The target was the lysozyme inhibitor LprI-like N-terminal domain-containing protein from Pseudomonadaceae.

Target sequence: MNMSPRMALLTLAWALCGASQARGAESEIEGCFNLSNDQVVACIEPLHQRSEDELNATVQGIRARLKVDLQLFDAAQRAWLEFRSRECAVQSITARGYRDPERQEVLLLKACQVELNNARIQGLKRLQLYCDNCLH

Starting minibinder sequence: MSETEEERREREKRNPEEKLEDNEEYIEELEERRASSGSGGSVEEVSEELEEAYAAYNALKRRFDRKFA

Co-folded model of the target and the binder:
């Protein structure tokens, strides 16, 4: 039995939701910025903490499995942390255009860190660490 | 009872509209401050703040139009 027109629209919505899912992932942080100014910090903070915790767990999981190449990995992670610091400083420049630039700067900085943390986590997971001999 | 799609979109629009309005008001306040300032460094400082405020407003407006237009 073919899908109803509404089920077909839902299937097309899944294809468009692929693009909307990119917007949907972006909208979790965007959803925070849509709250009142008094609530935005409380919305972003747990997302930021969760991303920091997951990043730290991912890094430590890799470090625990590396033997010989630990220094190479640690140097790469240190360089990435410096990149994150500088990139998020750049991304927060537009805070100056707001009535309360110090508050906006903190919000933009944390939002930037969440996005970079999540991207780094995915990149580290792509190291394809399924080979036990590669990591011992 | 669950919210309709149109009701959700209007609710999601409310706070971003208020932020756009707040930025417009901030720009108006800066324009008034510049217009009432004498010559000198005070005018230059307000003009820099105004350029930054317009940039922030334009970025907010583009994001708003992309999402809700």
């Amino acid at each position: 039995m073919n899908m109803s027109p509404r089920m077909a629209l839902l299937t097309l919505a899944w294809a468009l939701c692929g693009a909307s899912q990119a917007r949907g992932a972006e909208s979790e942080i965007e959803g925070c910025f849509n709250l009142s100014n008094d609530q935005v910090v409380a919305c972003i903070e747990p997302l930021h903490q969760r991303s920091e915790d997951e990043l730290n767990a991912t890094v430590q999981g890799i470090r625990a499995r590396l033997k010989v190449d630990l220094q190479l990995f640690d140097a790469a992670q240190r360089a990435w942390l410096e990149f994150r610091s500088r990139e998020c400083a750049v991304q927060s420049i537009t805070a100056r255009g707001y009535r309360d630039p110090e508050r906006q700067e903190v919000l933009l900085l944390k939002a930037c860190q969440v996005e970079l943390n999540n991207a780094r986590i995915q990149g580290l997971k792509r190291l394809q660490l399924y080979c036990d001999n590669c990591l011992h | 009872m669950s919210e309709t799609e149109e009701e959700r979109r209007e609710r999601e629009k409310r706070n971003p509209e208020e932020k756009l309005e707040d930025n417009e008001e901030y720009i108006e306040e800066l324009e008034e401050r510049r217009a009432s300032s004498g010559s000198g460094g005070s005018v230059e400082e307000v003009s820099e703040e105004l350029e930054e405020a317009y940039a922030a407003y334009n970025a907010l407006k583009r994001r708003f139009d992309r999402k809700f237009a």

All structures and effects on binding described here were computed, and none was tested by experiment.

The first round made A56G in the binder's second helix, where alanine rested against target G97 and Y98. The mutation was predicted to disfavor complex formation, so the starting design remained the running best. The variant had no reliable placement on the target. Losing the methyl group probably removed a snug contact, and glycine may also have loosened the helix.

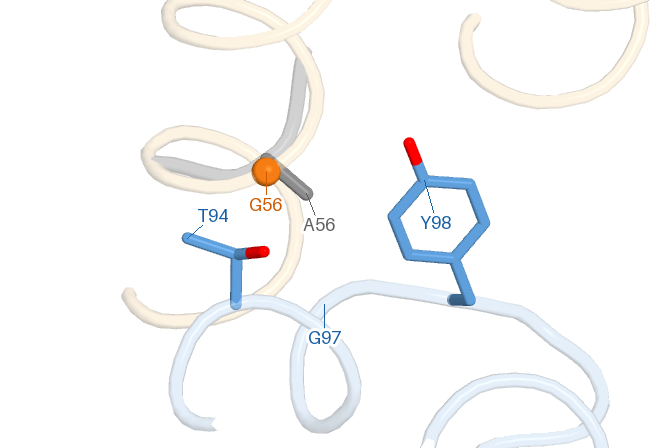
A56G beside target T94, G97 and Y98, with the old side chain gray, the new one orange and target residues blue. The close-ups each come from a single predicted structure, whose polar contacts are dashed; a bond that most other predictions lack is treated as absent in the text.

Round 2 made E29D in the first helix, shortening a glutamate that formed a salt bridge with target R99. Against the running best, the variant was predicted to bind more weakly and was dropped. Its bound position was uncertain. Aspartate kept the charge, which suggested that reaching R99 also required glutamate's length.

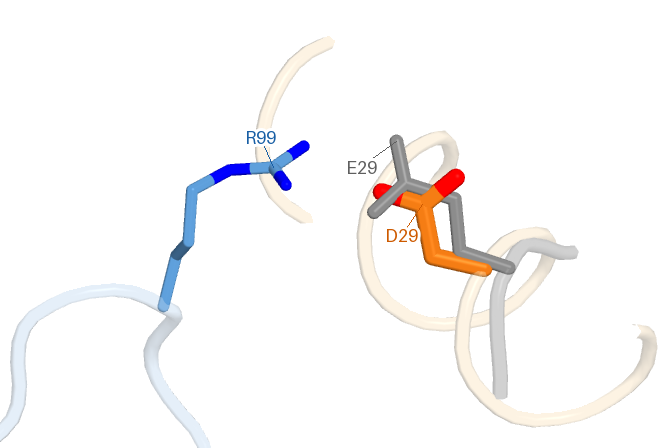
E29D near target R99, with the variant overlaid on the earlier design's pose.

Round 3 combined N23Q in the first helix with E52R in the second. N23 had only grazed target G97 and Y98, while E52 lay against target R96. Together the mutations strengthened predicted binding, and both were carried forward. The binder shifted: Q23 hydrogen-bonded to the backbone of target G97, R52 stayed against target R96, and binder K19 gained contact with target S36. Glutamine's extra methylene plausibly brought its amide within reach of the backbone, but neither mutation was tried alone.

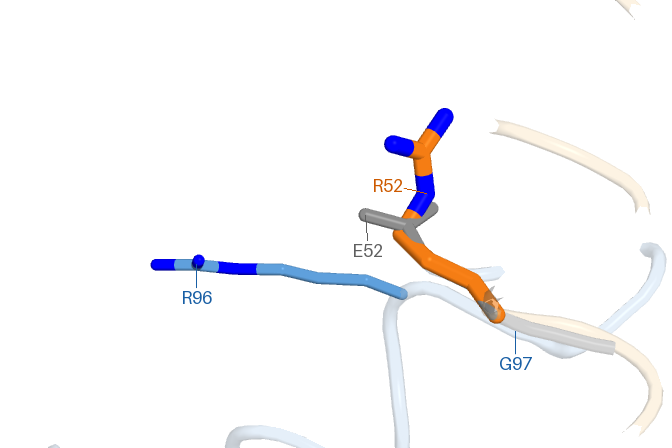
E52R beside target R96 and G97.

Round 4 paired K19R with the reversion R52E. K19, in the first helix, had hydrogen-bonded to the backbone of target F33 and L35 and touched target S36, while R52 lay against target R96. Compared with the running best, the variant showed about the same predicted affinity and was not kept. In a shifted pose, R19 hydrogen-bonded to the target's F33 backbone and N37, and E52 formed a salt bridge with target R96. Each mutation may have been tolerated, or their effects may have cancelled.

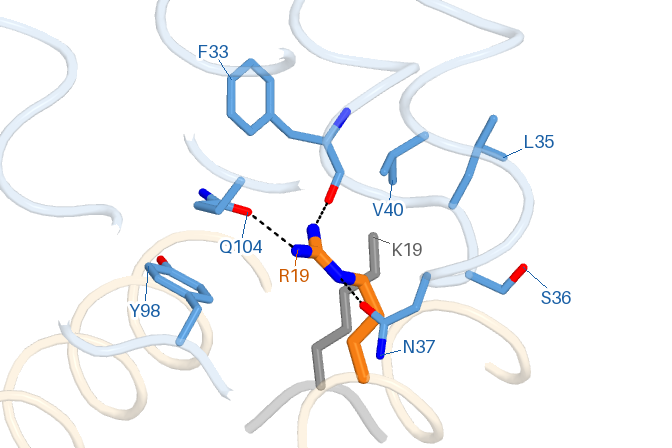
K19R among target F33, L35, S36 and N37.

Round 5 made K67R near the end of the second helix, where lysine formed a salt bridge with target E26. Bearing this mutation, the binder was expected to bind about as strongly as before, and K67 stayed. The pose moved, and R67 merely brushed target N34. The lysine's salt bridge therefore seemed dispensable.

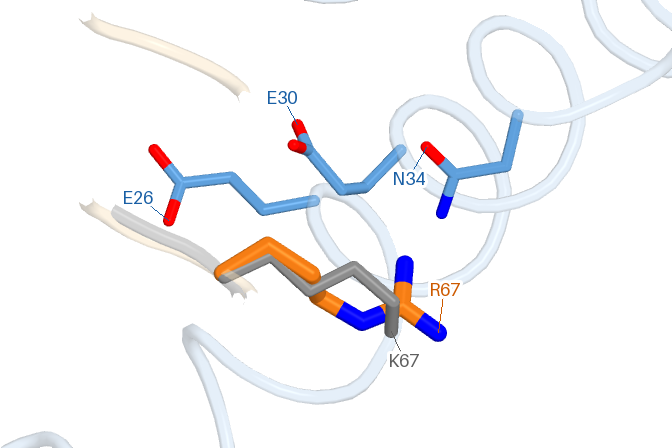
K67R near target E26, E30 and N34.

Round 6 introduced Q23L and Y26D in the first helix. Q23 had hydrogen-bonded to the backbone of target G97, and Y26 had lain against target Y98 and R99. The pair was predicted to strongly disfavor complex formation and was discarded. No dependable bound arrangement emerged. Leucine's side chain could not hydrogen-bond, and aspartate lacked the broad aromatic surface; either loss could have contributed.

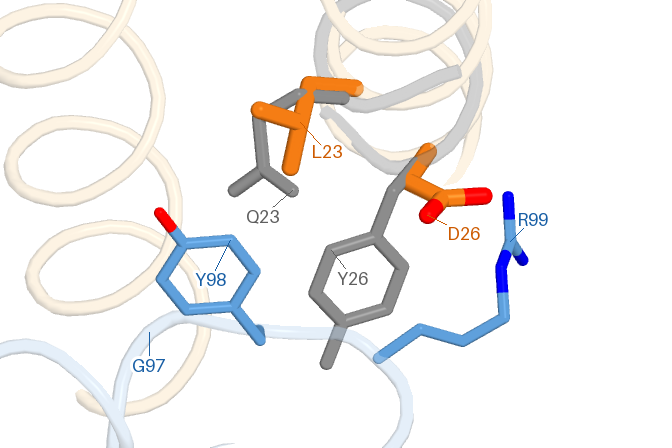
Y26D and Q23L near target G97, Y98 and R99, with the variant overlaid on the earlier design's pose.

Round 7 combined Q23I, again replacing the partner of target G97, with R63F in the second helix, where arginine leaned on target E30 and F33. The variant was modelled as a weaker binder than the running best and was set aside. In a shifted pose, I23 met target Y98 and F63 met target E30. Binder N15 and D22 gained hydrogen bonds to the target's N34 backbone and N37, respectively. However, D22 lost its salt bridge to target R99, and binder P16 and K19 parted from target N34 and S36. Nonpolar packing apparently did not repay these losses, though neither mutation could be singled out.

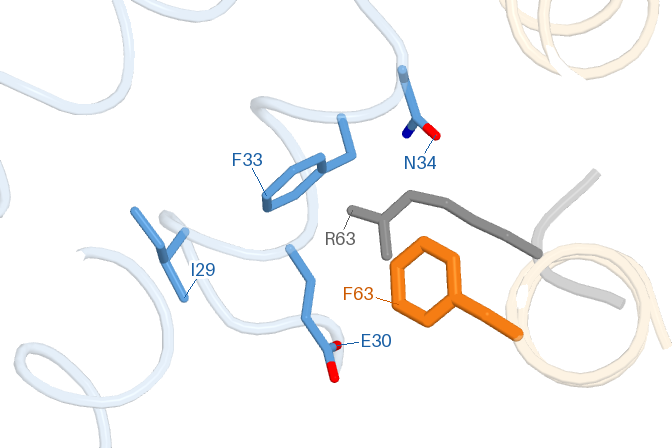
R63F beside target I29, E30, F33 and N34.

Round 8 made V46A at a second-helix position with no persistent target contact. This smaller side chain strengthened predicted binding, and the variant became the running best. A46 made no lasting contact either, so the contacts did not explain the gain. The pose did shift, perhaps through a change in how the binder's helices settled together.

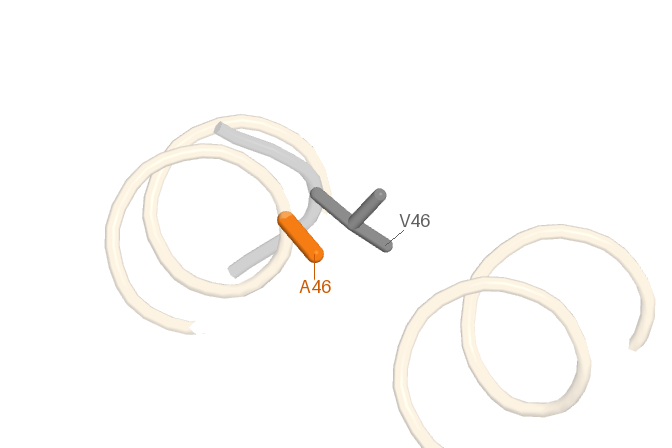
V46A, with no target residue close enough to be drawn.

Round 9 introduced A56Y and R66M in the second helix. A56 had sat against target G97 and Y98, and R66 had formed a salt bridge with target E30. Relative to the running best, the variant showed a large loss of predicted affinity and was dropped. Y56 touched target T94, G97, Y98 and Q104, hydrogen-bonding to the last, and binder N15 bonded to the backbone of target N34. M66 had no stable partner, however, and binder D22, L60 and R63 lost interactions with target R99, Y98 and E30, respectively. The bulky ring may have displaced its neighbors, the lost charge may have mattered, or both.

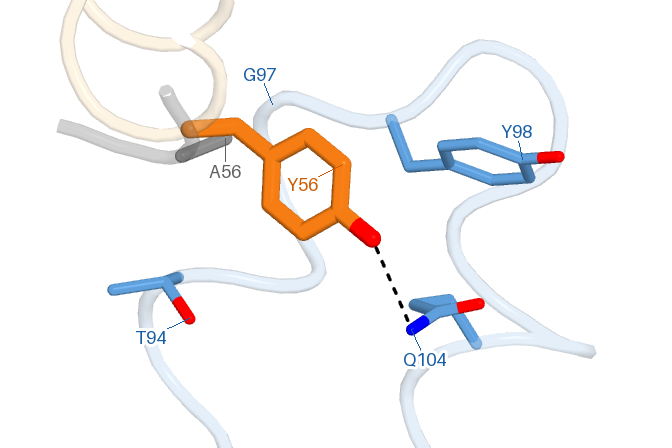
A56Y among target T94, G97, Y98 and Q104.

Round 10 made A53Y in the second helix, where alanine just reached target G97. With this mutation, the binder was predicted to bind far less strongly, and A53 stayed. The variant could not be placed with confidence. The alanine's light contact had probably reflected a narrow gap, too small for an aromatic ring.

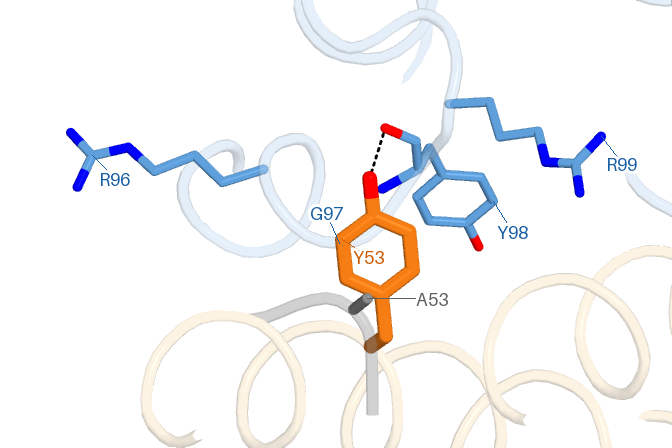
A53Y beside target R96, G97, Y98 and R99.

Round 11 made E29L, replacing the glutamate paired with target R99. The mutation was predicted to disfavor complex formation and was not kept. L29 made only glancing contact with that arginine. Taken with E29D, this suggested that the position needed both negative charge and sufficient reach.

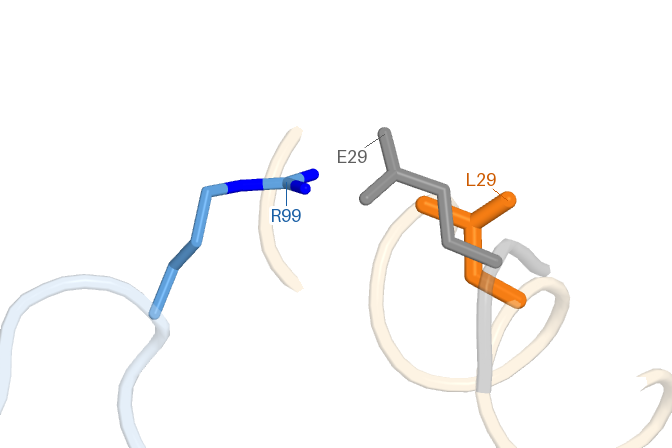
E29L beside target R99.

Round 12 made K19N, replacing the lysine that bonded to the backbone of target F33 and L35 and touched target S36. Set against the running best, the variant was computed to bind more weakly, so K19 remained. N19 only skimmed target F33, L35 and N37, the pose moved, and binder R63 no longer rested on target E30. Asparagine was probably too short to reach the backbone as lysine and arginine had.

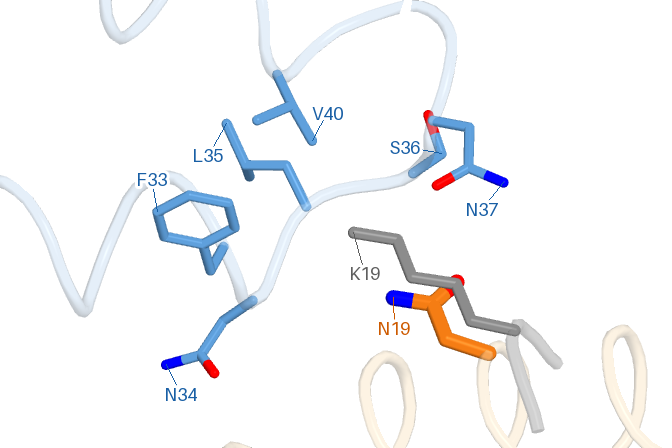
K19N near target F33, L35, S36 and N37.

Round 13 combined K19Y, at the same backbone-binding lysine, with A56N, at the alanine facing target G97 and Y98. These mutations greatly weakened predicted binding and were discarded. No trustworthy pose was found. Tyrosine may have been unable to reproduce lysine's hydrogen bonds, and asparagine may have crowded a close contact, but their effects could not be separated.

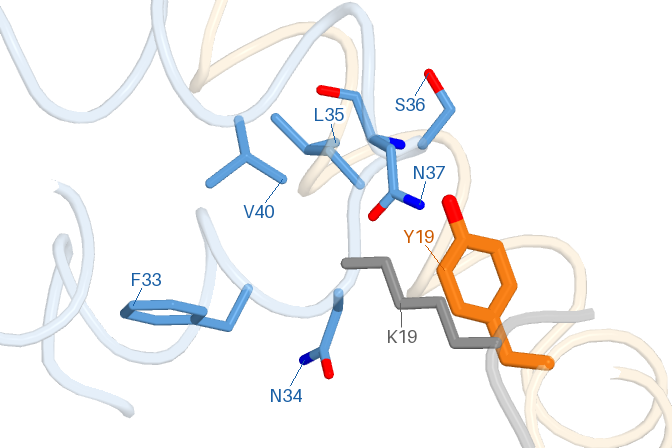
K19Y near target F33, L35, S36 and N37, with the variant overlaid on the earlier design's pose.

Round 14 made P16H in the first helix, where proline rested on target N34. In comparison to the running best, the variant showed a gain in predicted affinity, and the mutation was carried forward. H16 kept that contact and added a hydrogen bond to it. Binder E12 now touched target N34 as well, binder N15 bonded to its backbone, and binder K19 reached target N37, although binder R63 lost its packing against target E30 and F33. The imidazole probably suited asparagine's amide because it could both pack and hydrogen-bond; removing proline may also have let the helix adjust.

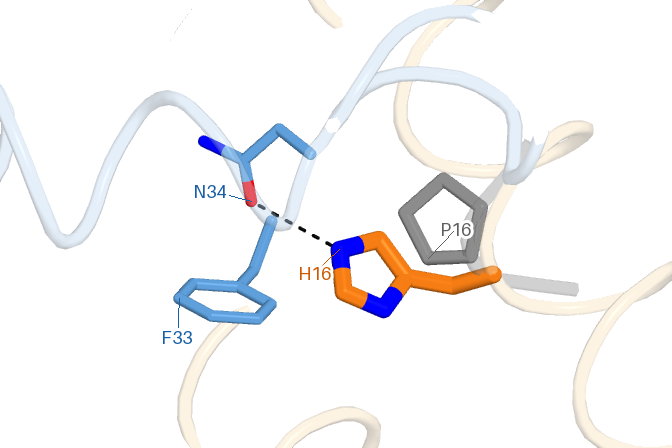
P16H beside target F33 and N34.

Round 15 paired S2E in the binder's N-terminal loop with V43Y in the second helix. Neither original residue had consistently touched the target. Bearing both mutations, the binder was expected to bind with essentially unchanged strength, and neither was kept. The new side chains also lacked steady contacts, which probably explained the neutral result.

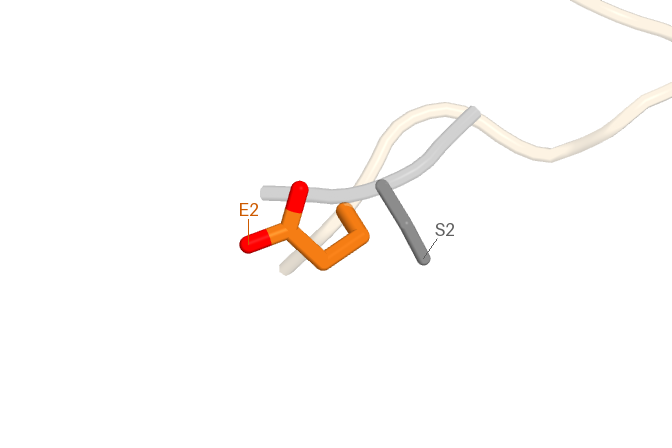
S2E, with no target residue close enough to be drawn.

Round 16 made A59V in the second helix, where alanine lightly brushed target T94. The mutation was predicted to leave complex formation about the same and was not adopted. V59 settled against target T94. Binder R63 regained contact with target F33 but lost its salt bridge to target E26 and its hydrogen bonds to the target's E30 backbone and N34. Added packing may have offset the polar losses.

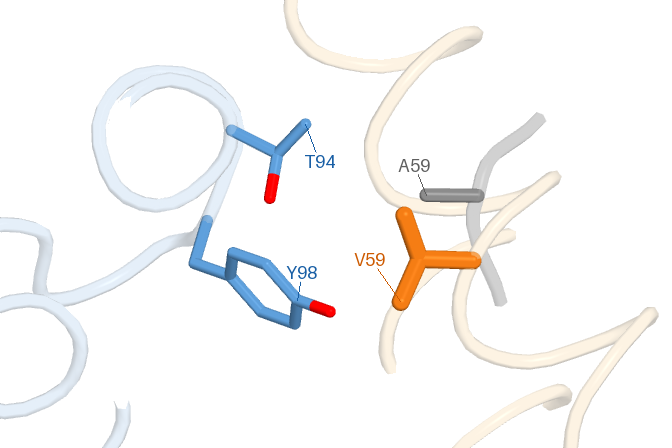
A59V beside target T94 and Y98.

The best design overall came from round 14 and carried P16H, N23Q, V46A and E52R. It was predicted to bind far better than the starting design, with a confidently modelled interface.

Final sequence: MSETEEERREREKRNHEEKLEDQEEYIEELEERRASSGSGGSVEEASEELERAYAAYNALKRRFDRKFA

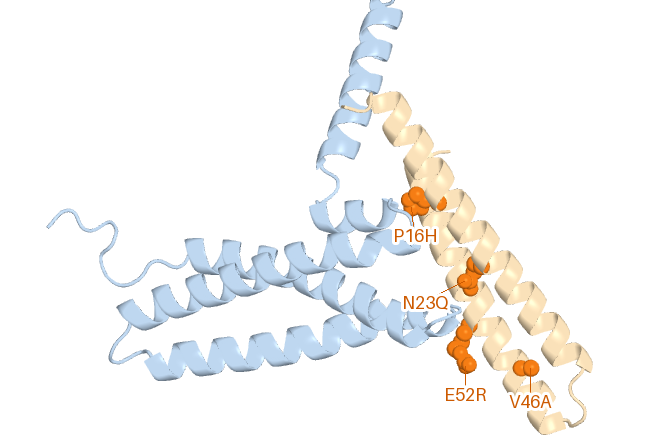
The whole final complex, with the target pale blue, the binder pale orange and side chains that differ from the start as orange spheres.

Overall, the predictions favored a binder that engaged two regions of the target. Around target F33 to N37, they favored hydrogen bonding from the binder's first helix: histidine at 16, supported by E12 and N15, and a long, positively charged donor at 19 to reach the backbone. Nearby, binder R63 made polar contacts with target E26, E30 and N34, while the salt bridge from binder K67 appeared less important.

Along target R96 to R99, the favored binder offered glutamate at 29 and aspartate at 22 to R99, and laid Y26 and L60 against Y98. It kept small alanines at 53 and 56, facing target G97. Glutamine at 23, bonded to that glycine's backbone, and arginine at 52 were favored as a pair. Away from the interface, alanine was preferred to valine at 46 for reasons the contacts did not reveal.

The predictions argued against shortening binder residue 19, shortening or neutralizing 29, and placing glycine at 56 or a bulky ring at 53. Larger residues at 56 and nonpolar ones at 23 also fared poorly, although they were tried only alongside other mutations.